Tuning a minibinder against a Sphingobacterium DNA alkylation repair enzyme

The starting design is a 91-residue minibinder that rests three helices against a largely helical face of its target, a DNA alkylation repair enzyme from Sphingobacterium, or possibly one domain of it.

Target sequence: MSEKTEDKFKEALMHFGASDLNEEILKVVSLDQLLQWSIEEKNPRLCFRSAWAMEHILLQNPSLFKCIYERLIINYKDLFNWSSLRSYTKLLMWMLSNSNTSITLSEKEKEMIMEKSFAIIDQSDCPVAVKVNAFDILFRLIPTYDWIGKELKLIIELSLEKENTPALRSRGTYILKRLSKLELK

Starting binder: MSEYEFEFEFELKILKMADRALSRVLGDKEKGKELLDFIAEYNADIFFFYQIYKVAEESDSGNAESYLEKLKKEVEPEEFKKIKEELKKIL

In silico complex, binder last:
């Protein structure tokens, strides 16, 4: 793809409204291109827009995950842009959810997800939206890594002592409730 | 429907309603999109997003000043400052 043609597609991506972030975007740019641009951190707005479009396309058309999920995991491991990570954590939540009946994650892939998710929540500048998504991701990995339960409980409890945002209270207390049910087993 | 599917459908619904409501209060689809994009880029907290939408729904069509006056009363001062400054650039 020529640089001039690529610039036209980047500009088209910037013109779609939030409610129009759906598969129609794929008439203009490919899923592969969105994946590439979602990690182009030197261009933060492109990074954000591409990840956000990809999030909505995939969550509305989950069959598309099968084509790209391995690259999503690699990208997640290496990504630092918070806006893109917010979208990536939503995608990982789906992959780890019971809605995903077609993709089996390898032990290495689960390890990459687990390690990055802990690294994210340890960062003092982690936005609350990303942090609570990472809590959900880690909770869903407990069947693979049972030690996560105790660590996650401590992290959430400390977070709730420091911060009183509605998202943290809602998502954090919900996960704490789920964790306490696991202890009773 | 899984808990995840419910939360995504709820978020998607709020996003669509916010897009329409901001377009209405600003009197321009492109300006509504630009403000929504700005908010989504720096703050994707669904509760904040719902609050942004709710104030816009309660505001008059084509009256950005009315929207800002109501928004100032509902959000934290630092959040309001960010939105006000961005809206000045958009308008």
């Amino acid at each position: 793809m020529s640089e001039k043609t690529e610039d036209k597609f980047k500009e088209a991506l910037m013109h779609f409204g939030a409610s129009d972030l759906n598969e129609e975007i794929l008439k203009v740019v490919s899923l592969d291109q969105l994946l590439q641009w979602s990690i182009e951190e030197k261009n933060p707005r492109l990074c954000f827009r591409s990840a956000w479009a990809m999030e909505h396309i995939l969550l509305q058309n989950p069959s598309l995950f099968k084509c790209i999920y391995e690259r999503l995991i690699i990208n997640y491991k290496d990504l630092f842009n918070w806006s893109s990570l917010r979208s990536y954590t939503k995608l990982l939540m789906w992959m780890l959810s019971n809605s995903n009946t077609s993709i089996t994650l390898s032990e290495k892939e689960k390890e990459m997800i687990m390690e990055k998710s802990f690294a994210i929540i340890d960062q003092s500048d982690c936005p609350v939206a990303v942090k609570v998504n990472a809590f959900d991701i880690l909770f869903r990995l407990i069947p693979t890594y049972d030690w996560i339960g105790k660590e996650l409980k401590l992290i959430i409890e400390l977070s709730l002592e420091k911060e009183n945002t509605p998202a943290l209270r809602s998502r954090g207390t919900y996960i704490l409730k789920r964790l306490s049910k696991l202890e009773l087993k | 429907m899984s808990e995840y599917e419910f939360e995504f459908e709820f978020e998607l619904k709020i996003l669509k309603m916010a897009d329409r409501a901001l377009s209405r209060v600003l009197g321009d689809k492109e300006k509504g999109k630009e403000l929504l994009d700005f908010i989504a880029e720096y703050n994707a907290d669904i509760f904040f997003f719902y609050q942004i939408y709710k104030v816009a729904e309660e505001s008059d069509s084509g009256n950005a000043e009315s929207y800002l006056e109501k928004l100032k009363k509902e959000v934290e001062p630092e959040e309001f400052k960010k939105i006000k400054e961005e809206l000045k650039k958009i308008l």

The binder's first helix runs past target Trp52, Leu59 and Trp94. Its second covers target Phe48 and pairs acidic side chains with Arg45 and Arg49, while its third reaches target Pro166. All structures here are predictions, and the binding verdicts come from scoring their interfaces, not from measurement.

Each variant is built on, and compared with, the best design so far, called the working design. Replaced residues always belong to the binder.

1. What happens with p.Lys33Pro, p.Glu41Gln and p.Phe47Tyr? Lys33 lies against target residues 14 to 17, Glu41 forms a salt bridge with target Arg45, and Phe47 covers target Pro166, Ala167 and Ser170. Result: The variant ranks far worse, with no dependable pose. A proline within a helix and a lost charge are both plausible causes.

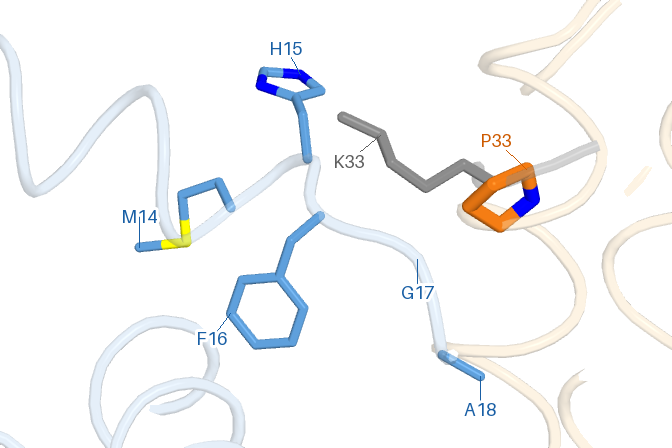
The p.Lys33Pro site beside target Met14 to Ala18, with the old side chain gray, the new one orange and target residues blue. The close-ups each come from a single predicted structure, whose polar contacts are dashed; the discussion ignores those that don't recur across predictions.

2. How do p.Leu12Val and p.Leu15Val fare? Leu12 grazes target His56 and Gln60, and Leu15 rests on target Trp52. Result: The modelled interaction gets weaker. Val15 hardly reaches Trp52, and binder Lys33 loses several contacts. Valine's shorter reach and poorer fit in helices may both matter.

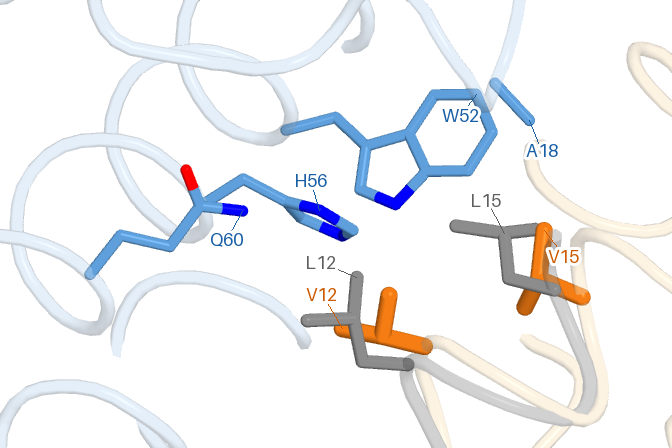
The p.Leu15Val and p.Leu12Val sites with target Ala18, Trp52, His56 and Gln60.

3. What follows from p.Phe8His, p.Glu30Pro and p.Asp37Glu? Phe8 packs against target Leu59 and Gln60, Glu30 brushes target His15, and Asp37 bridges target Arg45 and Arg49. Result: Predicted binding weakens sharply, and the binder cannot be placed reliably. A more polar ring, a helix proline or a lengthened acid could each be responsible.

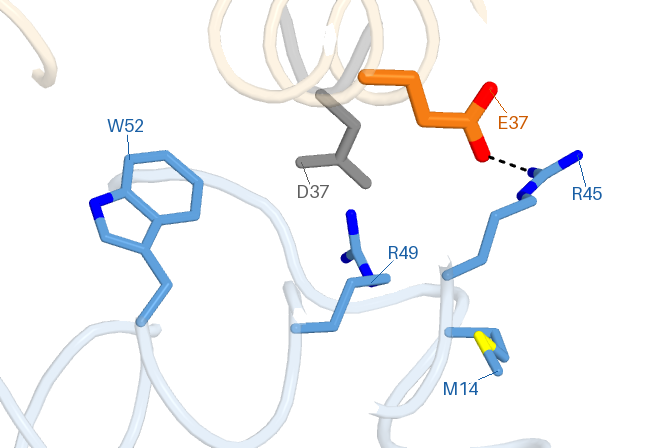
The p.Asp37Glu site with target Arg45, Arg49 and Trp52.

4. Where do p.Glu3Lys, p.Leu12Asn and p.Lys33Ile lead? Glu3 hydrogen-bonds to target Tyr174, Leu12 sits at the interface's edge, and Lys33 bonds to the backbone of target Met14. Result: This variant is far inferior by the score, and its pose is uncertain. Neither lysine at 3 nor isoleucine at 33 can bond as its predecessor does, which may contribute.

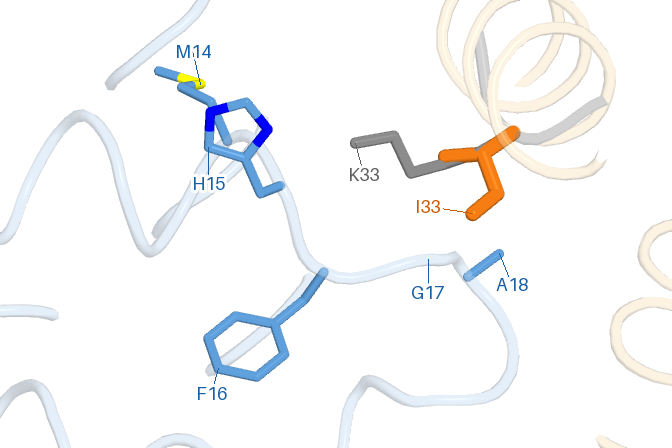
The p.Lys33Ile site near target Met14 to Ala18, with the variant laid onto the earlier design's pose.

5. What does p.Lys16Ile do alone? Lys16 leans on target Ser19. Result: It ranks far worse, and no convincing complex emerges. That one modest contact does not explain so large a drop.

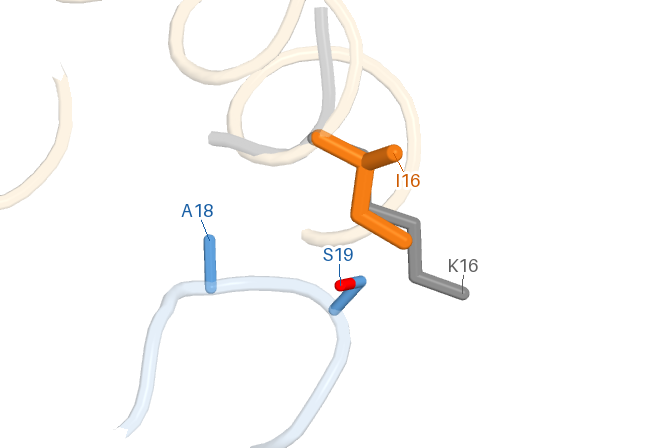
The p.Lys16Ile site with target Ala18 and Ser19.

6. What about p.Ala40Met, p.Glu41Asn and p.Asp45Phe? Ala40 nestles against target Phe48 and Trp52, Glu41 pairs with target Arg45, and Asp45 skims target Val128, Ala129 and Ala167. Result: The modelled interaction gets much weaker, leaving the placement unresolved. Removing two acids and adding bulk may both be costly on this arginine-rich face.

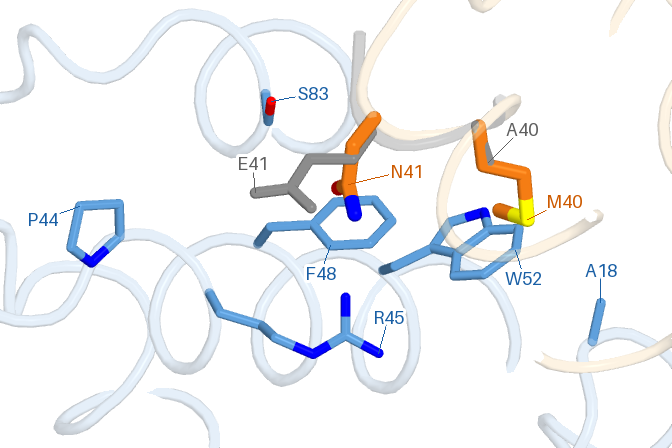
The p.Glu41Asn and p.Ala40Met sites near target Arg45, Phe48 and Trp52, with the variant laid onto the earlier design's pose.

7. How does p.Glu41Leu compare? Besides pairing with target Arg45, Glu41 touches target Phe48 and bonds through its backbone to target Ser83. Result: Leucine is predicted to weaken binding greatly, and gives no trustworthy pose. It could offer packing but no charge, so the salt bridge probably matters, consistent with the glutamine and asparagine variants.

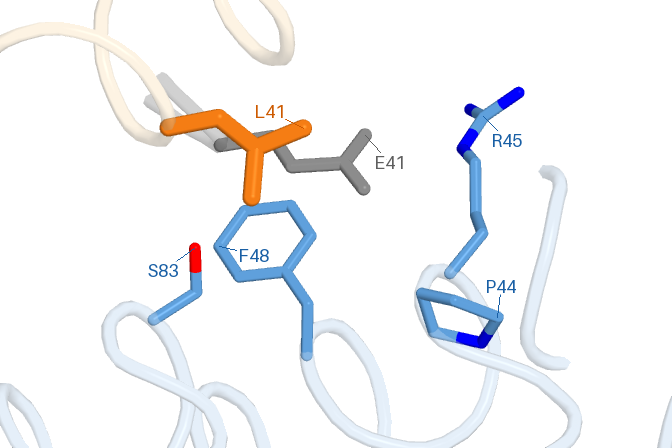
The p.Glu41Leu site with target Pro44, Arg45, Phe48 and Ser83.

8. What comes of p.Glu3Asp, p.Leu15Phe and p.Phe47His? The original residues meet target Tyr174, Trp52 and the Pro166 patch, respectively. Result: The variant ranks far worse and finds no settled position. Three contact sites change together, so shorter reach, crowding and added polarity cannot be told apart as causes.

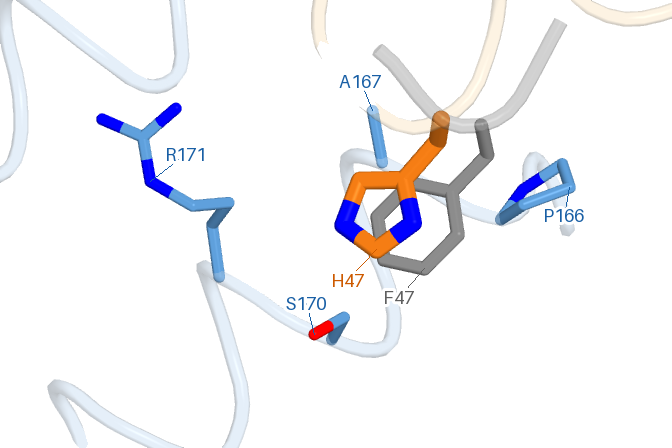
The p.Phe47His site with target Pro166, Ala167, Ser170 and Arg171.

9. What is the effect of p.Ser2Asp with p.Glu11Lys? Ser2 hydrogen-bonds to target Ser99. Glu11 lies near target Glu55, a like charge, and forms salt bridges with target Arg86 and Lys90. Result: By the score the pair is far inferior, with no credible docking. Lysine facing two positive residues is the likelier culprit, though it is not tested alone.

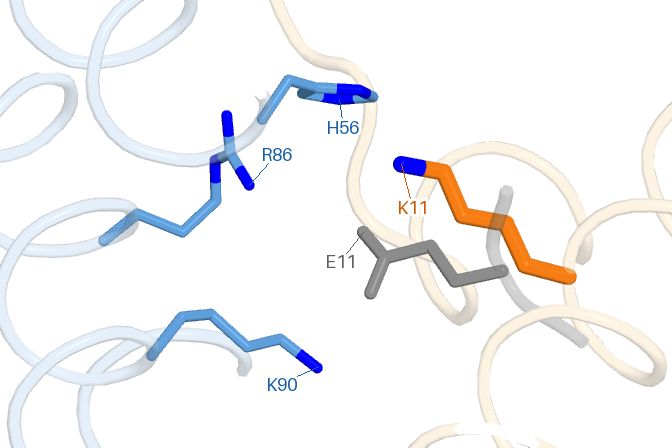
The p.Glu11Lys site with target His56, Arg86 and Lys90.

10. How do p.Tyr4Phe and p.Glu5Asp perform? Tyr4 sits against target Leu59, Met93 and Trp94 and bonds to the backbone of target Lys90, while Glu5 touches target Ser99. Result: The modelled interaction gets stronger, and this becomes the working design. Phe4 gives up the hydrogen bond but keeps the packing and adds target Ser97, and Asp5 now hydrogen-bonds to Ser99. A plain ring may suit this greasy patch, but either replacement could supply the gain.

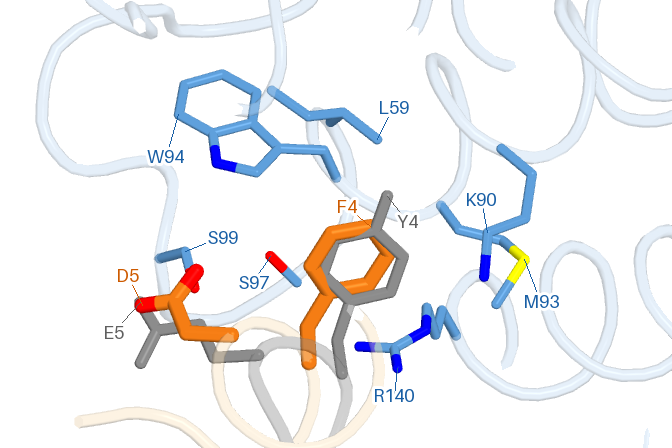
The p.Tyr4Phe and p.Glu5Asp sites with target Leu59, Met93, Trp94, Ser97 and Ser99.

11. What happens with p.Leu15Tyr and p.Lys33Glu? Leu15 contacts target Ala18 and Trp52. Lys33 bonds to the target's Met14 backbone and lies near the like charge of target Arg49. Result: The pair ranks far worse, without a reliable pose. Glutamate cannot donate that hydrogen bond, and tyrosine may be too large beside Trp52.

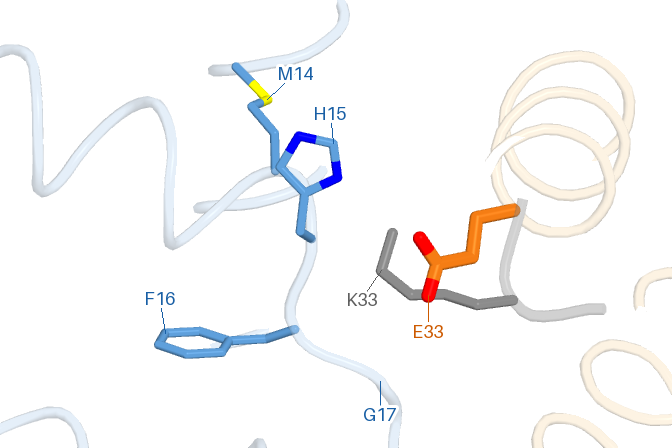
The p.Lys33Glu site with target Met14, His15, Phe16 and Gly17.

12. What does p.Phe8Tyr change? Phe8 lies against target His56, Leu59 and Gln60. Result: The replacement is predicted to strengthen binding and joins the working design. Tyr8 keeps all three contacts and adds hydrogen bonds to His56 and Gln60. The hydroxyl probably satisfies these polar neighbours while the ring still covers Leu59.

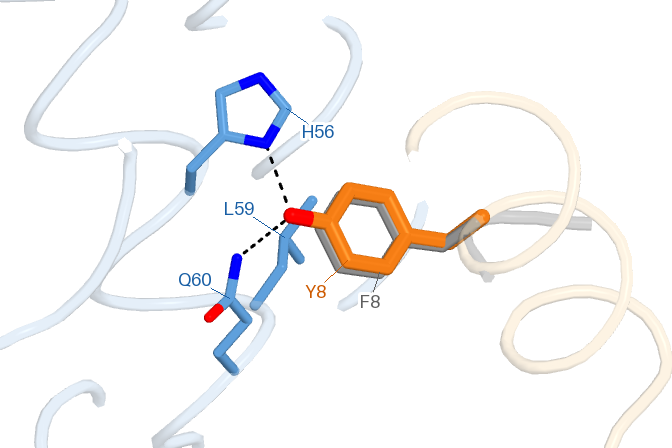
The p.Phe8Tyr site with target His56, Leu59 and Gln60.

13. How does p.Asp19Glu fare? Asp19 currently rests on target Ala18. Result: It is inferior by the score. Glu19 reaches target Gly17 and hydrogen-bonds to target Ala18 and Ser19, but binder Lys33 loses target His15 and Phe16, and binder Phe4 loses target Lys90. These mixed changes do not clearly explain the decline.

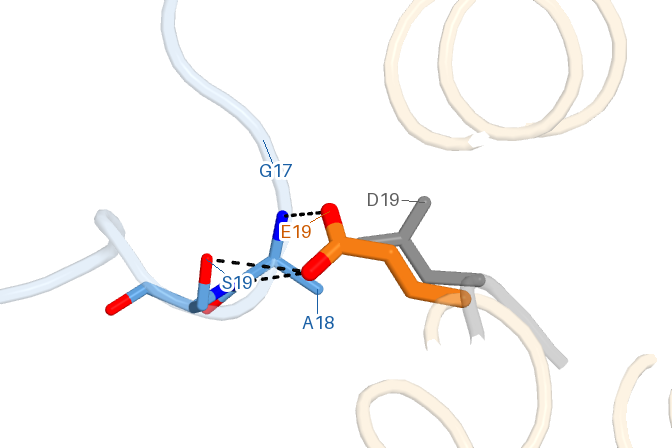
The p.Asp19Glu site with target Gly17, Ala18 and Ser19.

14. What follows from p.Ala40Val, p.Ala44Gly and p.Glu76Thr? Ala40 meets target Phe48 and Trp52, Ala44 in a loop grazes target Arg86 and Ala129, and Glu76 has no lasting target contact. Result: The ranking is essentially unchanged, so the working design stays. Val40 and Gly44 keep the same neighbours, suggesting that both sites tolerate small changes in size.

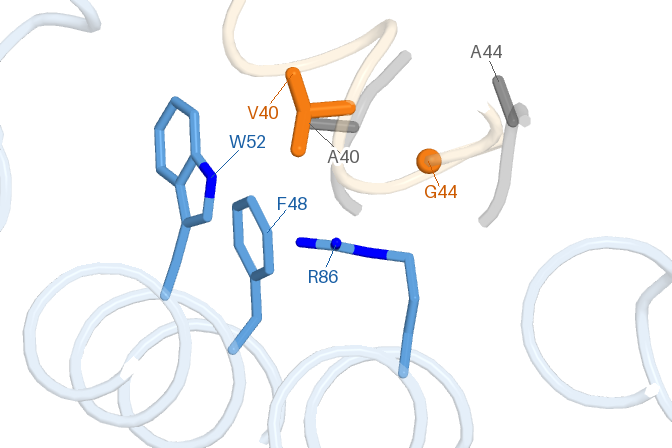
The p.Ala40Val and p.Ala44Gly sites with target Phe48, Trp52 and Arg86.

15. What if p.Asp19Glu is combined with p.Ala44Gly and p.Glu76Thr? Asp19 touches target Ala18, while Ala44 and Glu76 have little or no contact. Result: The variant ranks better, and all three enter the working design. Glu19 packs against target Gly17 and Ala18 and bonds to the latter's backbone, while binder Phe47 gains target Arg171. Since Glu19 alone ranks worse, the benefit seems to depend on its companions, perhaps through a more flexible loop at Gly44.

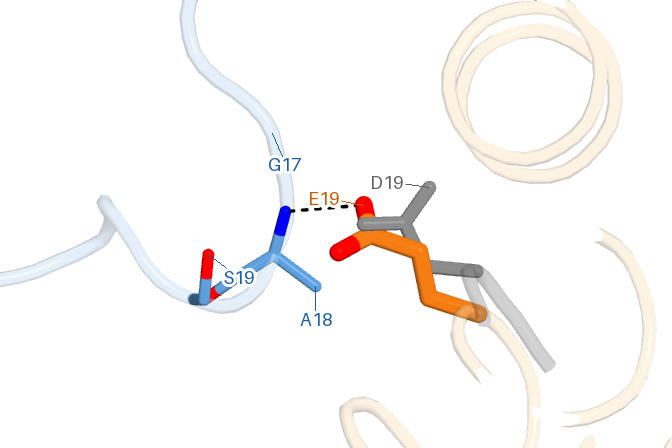
The p.Asp19Glu site with target Gly17, Ala18 and Ser19.

16. How does p.Lys16Ile behave in this setting? Lys16 now touches target Ala18. Result: Predicted binding holds about level, and lysine is retained. Ile16 contacts target Ala18 and Ser19. The contrast with variant 5 suggests that this replacement's effect depends on the rest of the design.

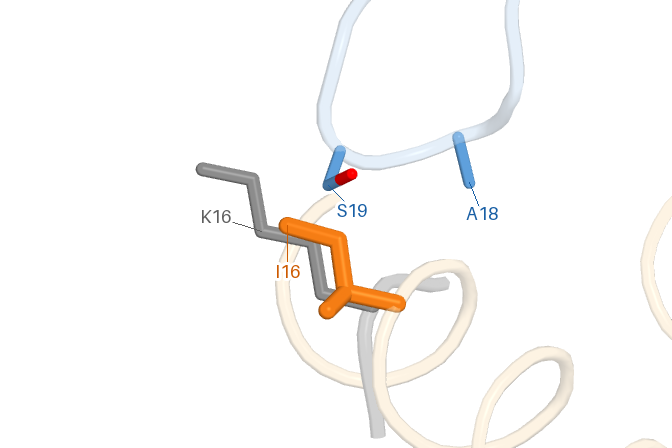
The p.Lys16Ile site with target Ala18 and Ser19.

17. Where do p.Ser2Asp, p.Ala40Leu and p.Phe47Tyr lead? Ser2 bonds to target Ser99, Ala40 meets target Phe48 and Trp52, and Phe47 spans target Pro166, Ala167, Ser170 and Arg171. Result: The modelled interaction gets weaker. Asp2 loses the hydrogen bond, and Leu40 keeps both aromatic partners. Tyr47 bonds to Ser170 but leaves Ala167 and Arg171, possibly a poor trade, though no single cause is isolated.

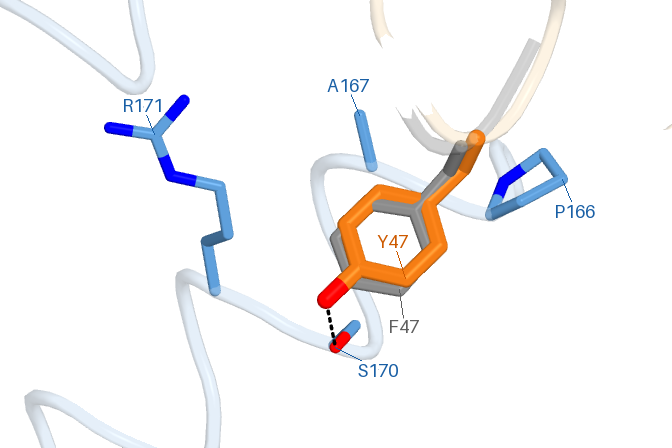
The p.Phe47Tyr site with target Pro166, Ala167, Ser170 and Arg171.

18. What comes of p.Ala40Val, p.Phe47Ile and p.Phe49Leu? Ala40 sits on target Phe48 and Trp52, Phe47 covers the target's Pro166 patch, and Phe49 makes no consistent target contact. Result: The variant is superior by the score and becomes the working design. Val40 keeps both partners, Ile47 holds target Pro166, Ala167 and Ser170, and Leu49 stays off the interface. Compact nonpolar side chains may fit more comfortably, but the contacts do not identify the source of the gain.

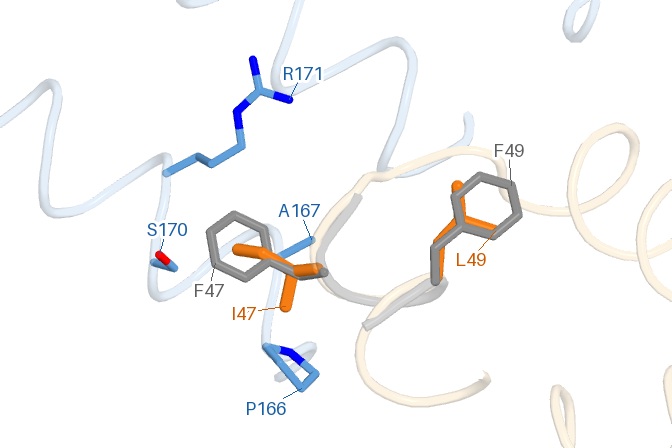
The p.Phe47Ile and p.Phe49Leu sites with target Pro166, Ala167, Ser170 and Arg171.

Variant 18 is the best overall, ranking far above the start with a confidently predicted interface. It carries p.Tyr4Phe, p.Glu5Asp, p.Phe8Tyr, p.Asp19Glu, p.Ala40Val, p.Ala44Gly, p.Phe47Ile, p.Phe49Leu and p.Glu76Thr.

Final binder: MSEFDFEYEFELKILKMAERALSRVLGDKEKGKELLDFIVEYNGDIIFLYQIYKVAEESDSGNAESYLEKLKKEVTPEEFKKIKEELKKIL

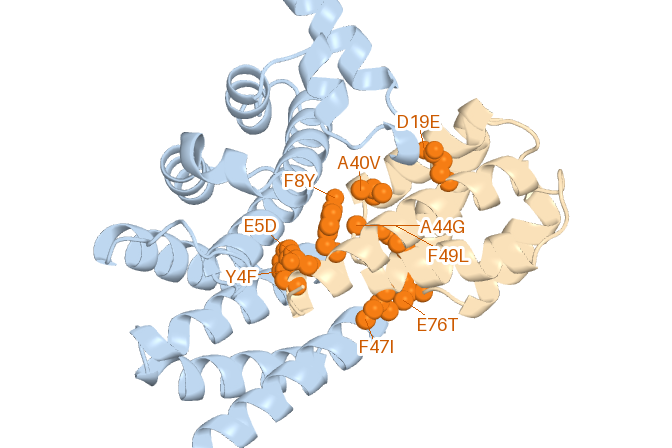
The whole final complex, with the target pale blue, the binder pale orange and side chains that differ from the start as orange spheres.

What does this target want? The predictions favor nonpolar side chains at four binder positions: phenylalanine at 4 against target Leu59, Met93 and Trp94, leucine at 15 on Trp52, a small residue at 40 on Phe48 and Trp52, and isoleucine at 47 by Pro166. They also favor binder acids facing the target's positive charges: Glu11 at Lys90, Asp37 at Arg45 and Arg49, Glu41 at Arg45, and Asp45 at Arg171. Binder Ser2, Asp5 and Lys33 add hydrogen bonds around the edge.

The clearest evidence, from single replacements, supports tyrosine at 8, bonding to target His56 and Gln60, and keeping glutamate at 41. Positions 16 and 19 depend on context. Less firmly, because these changes come only in combinations, the predictions disfavor helix prolines, a positive charge at 11, aromatic rings at 15, long side chains at 40, polar rings at 47 and the loss of Lys33.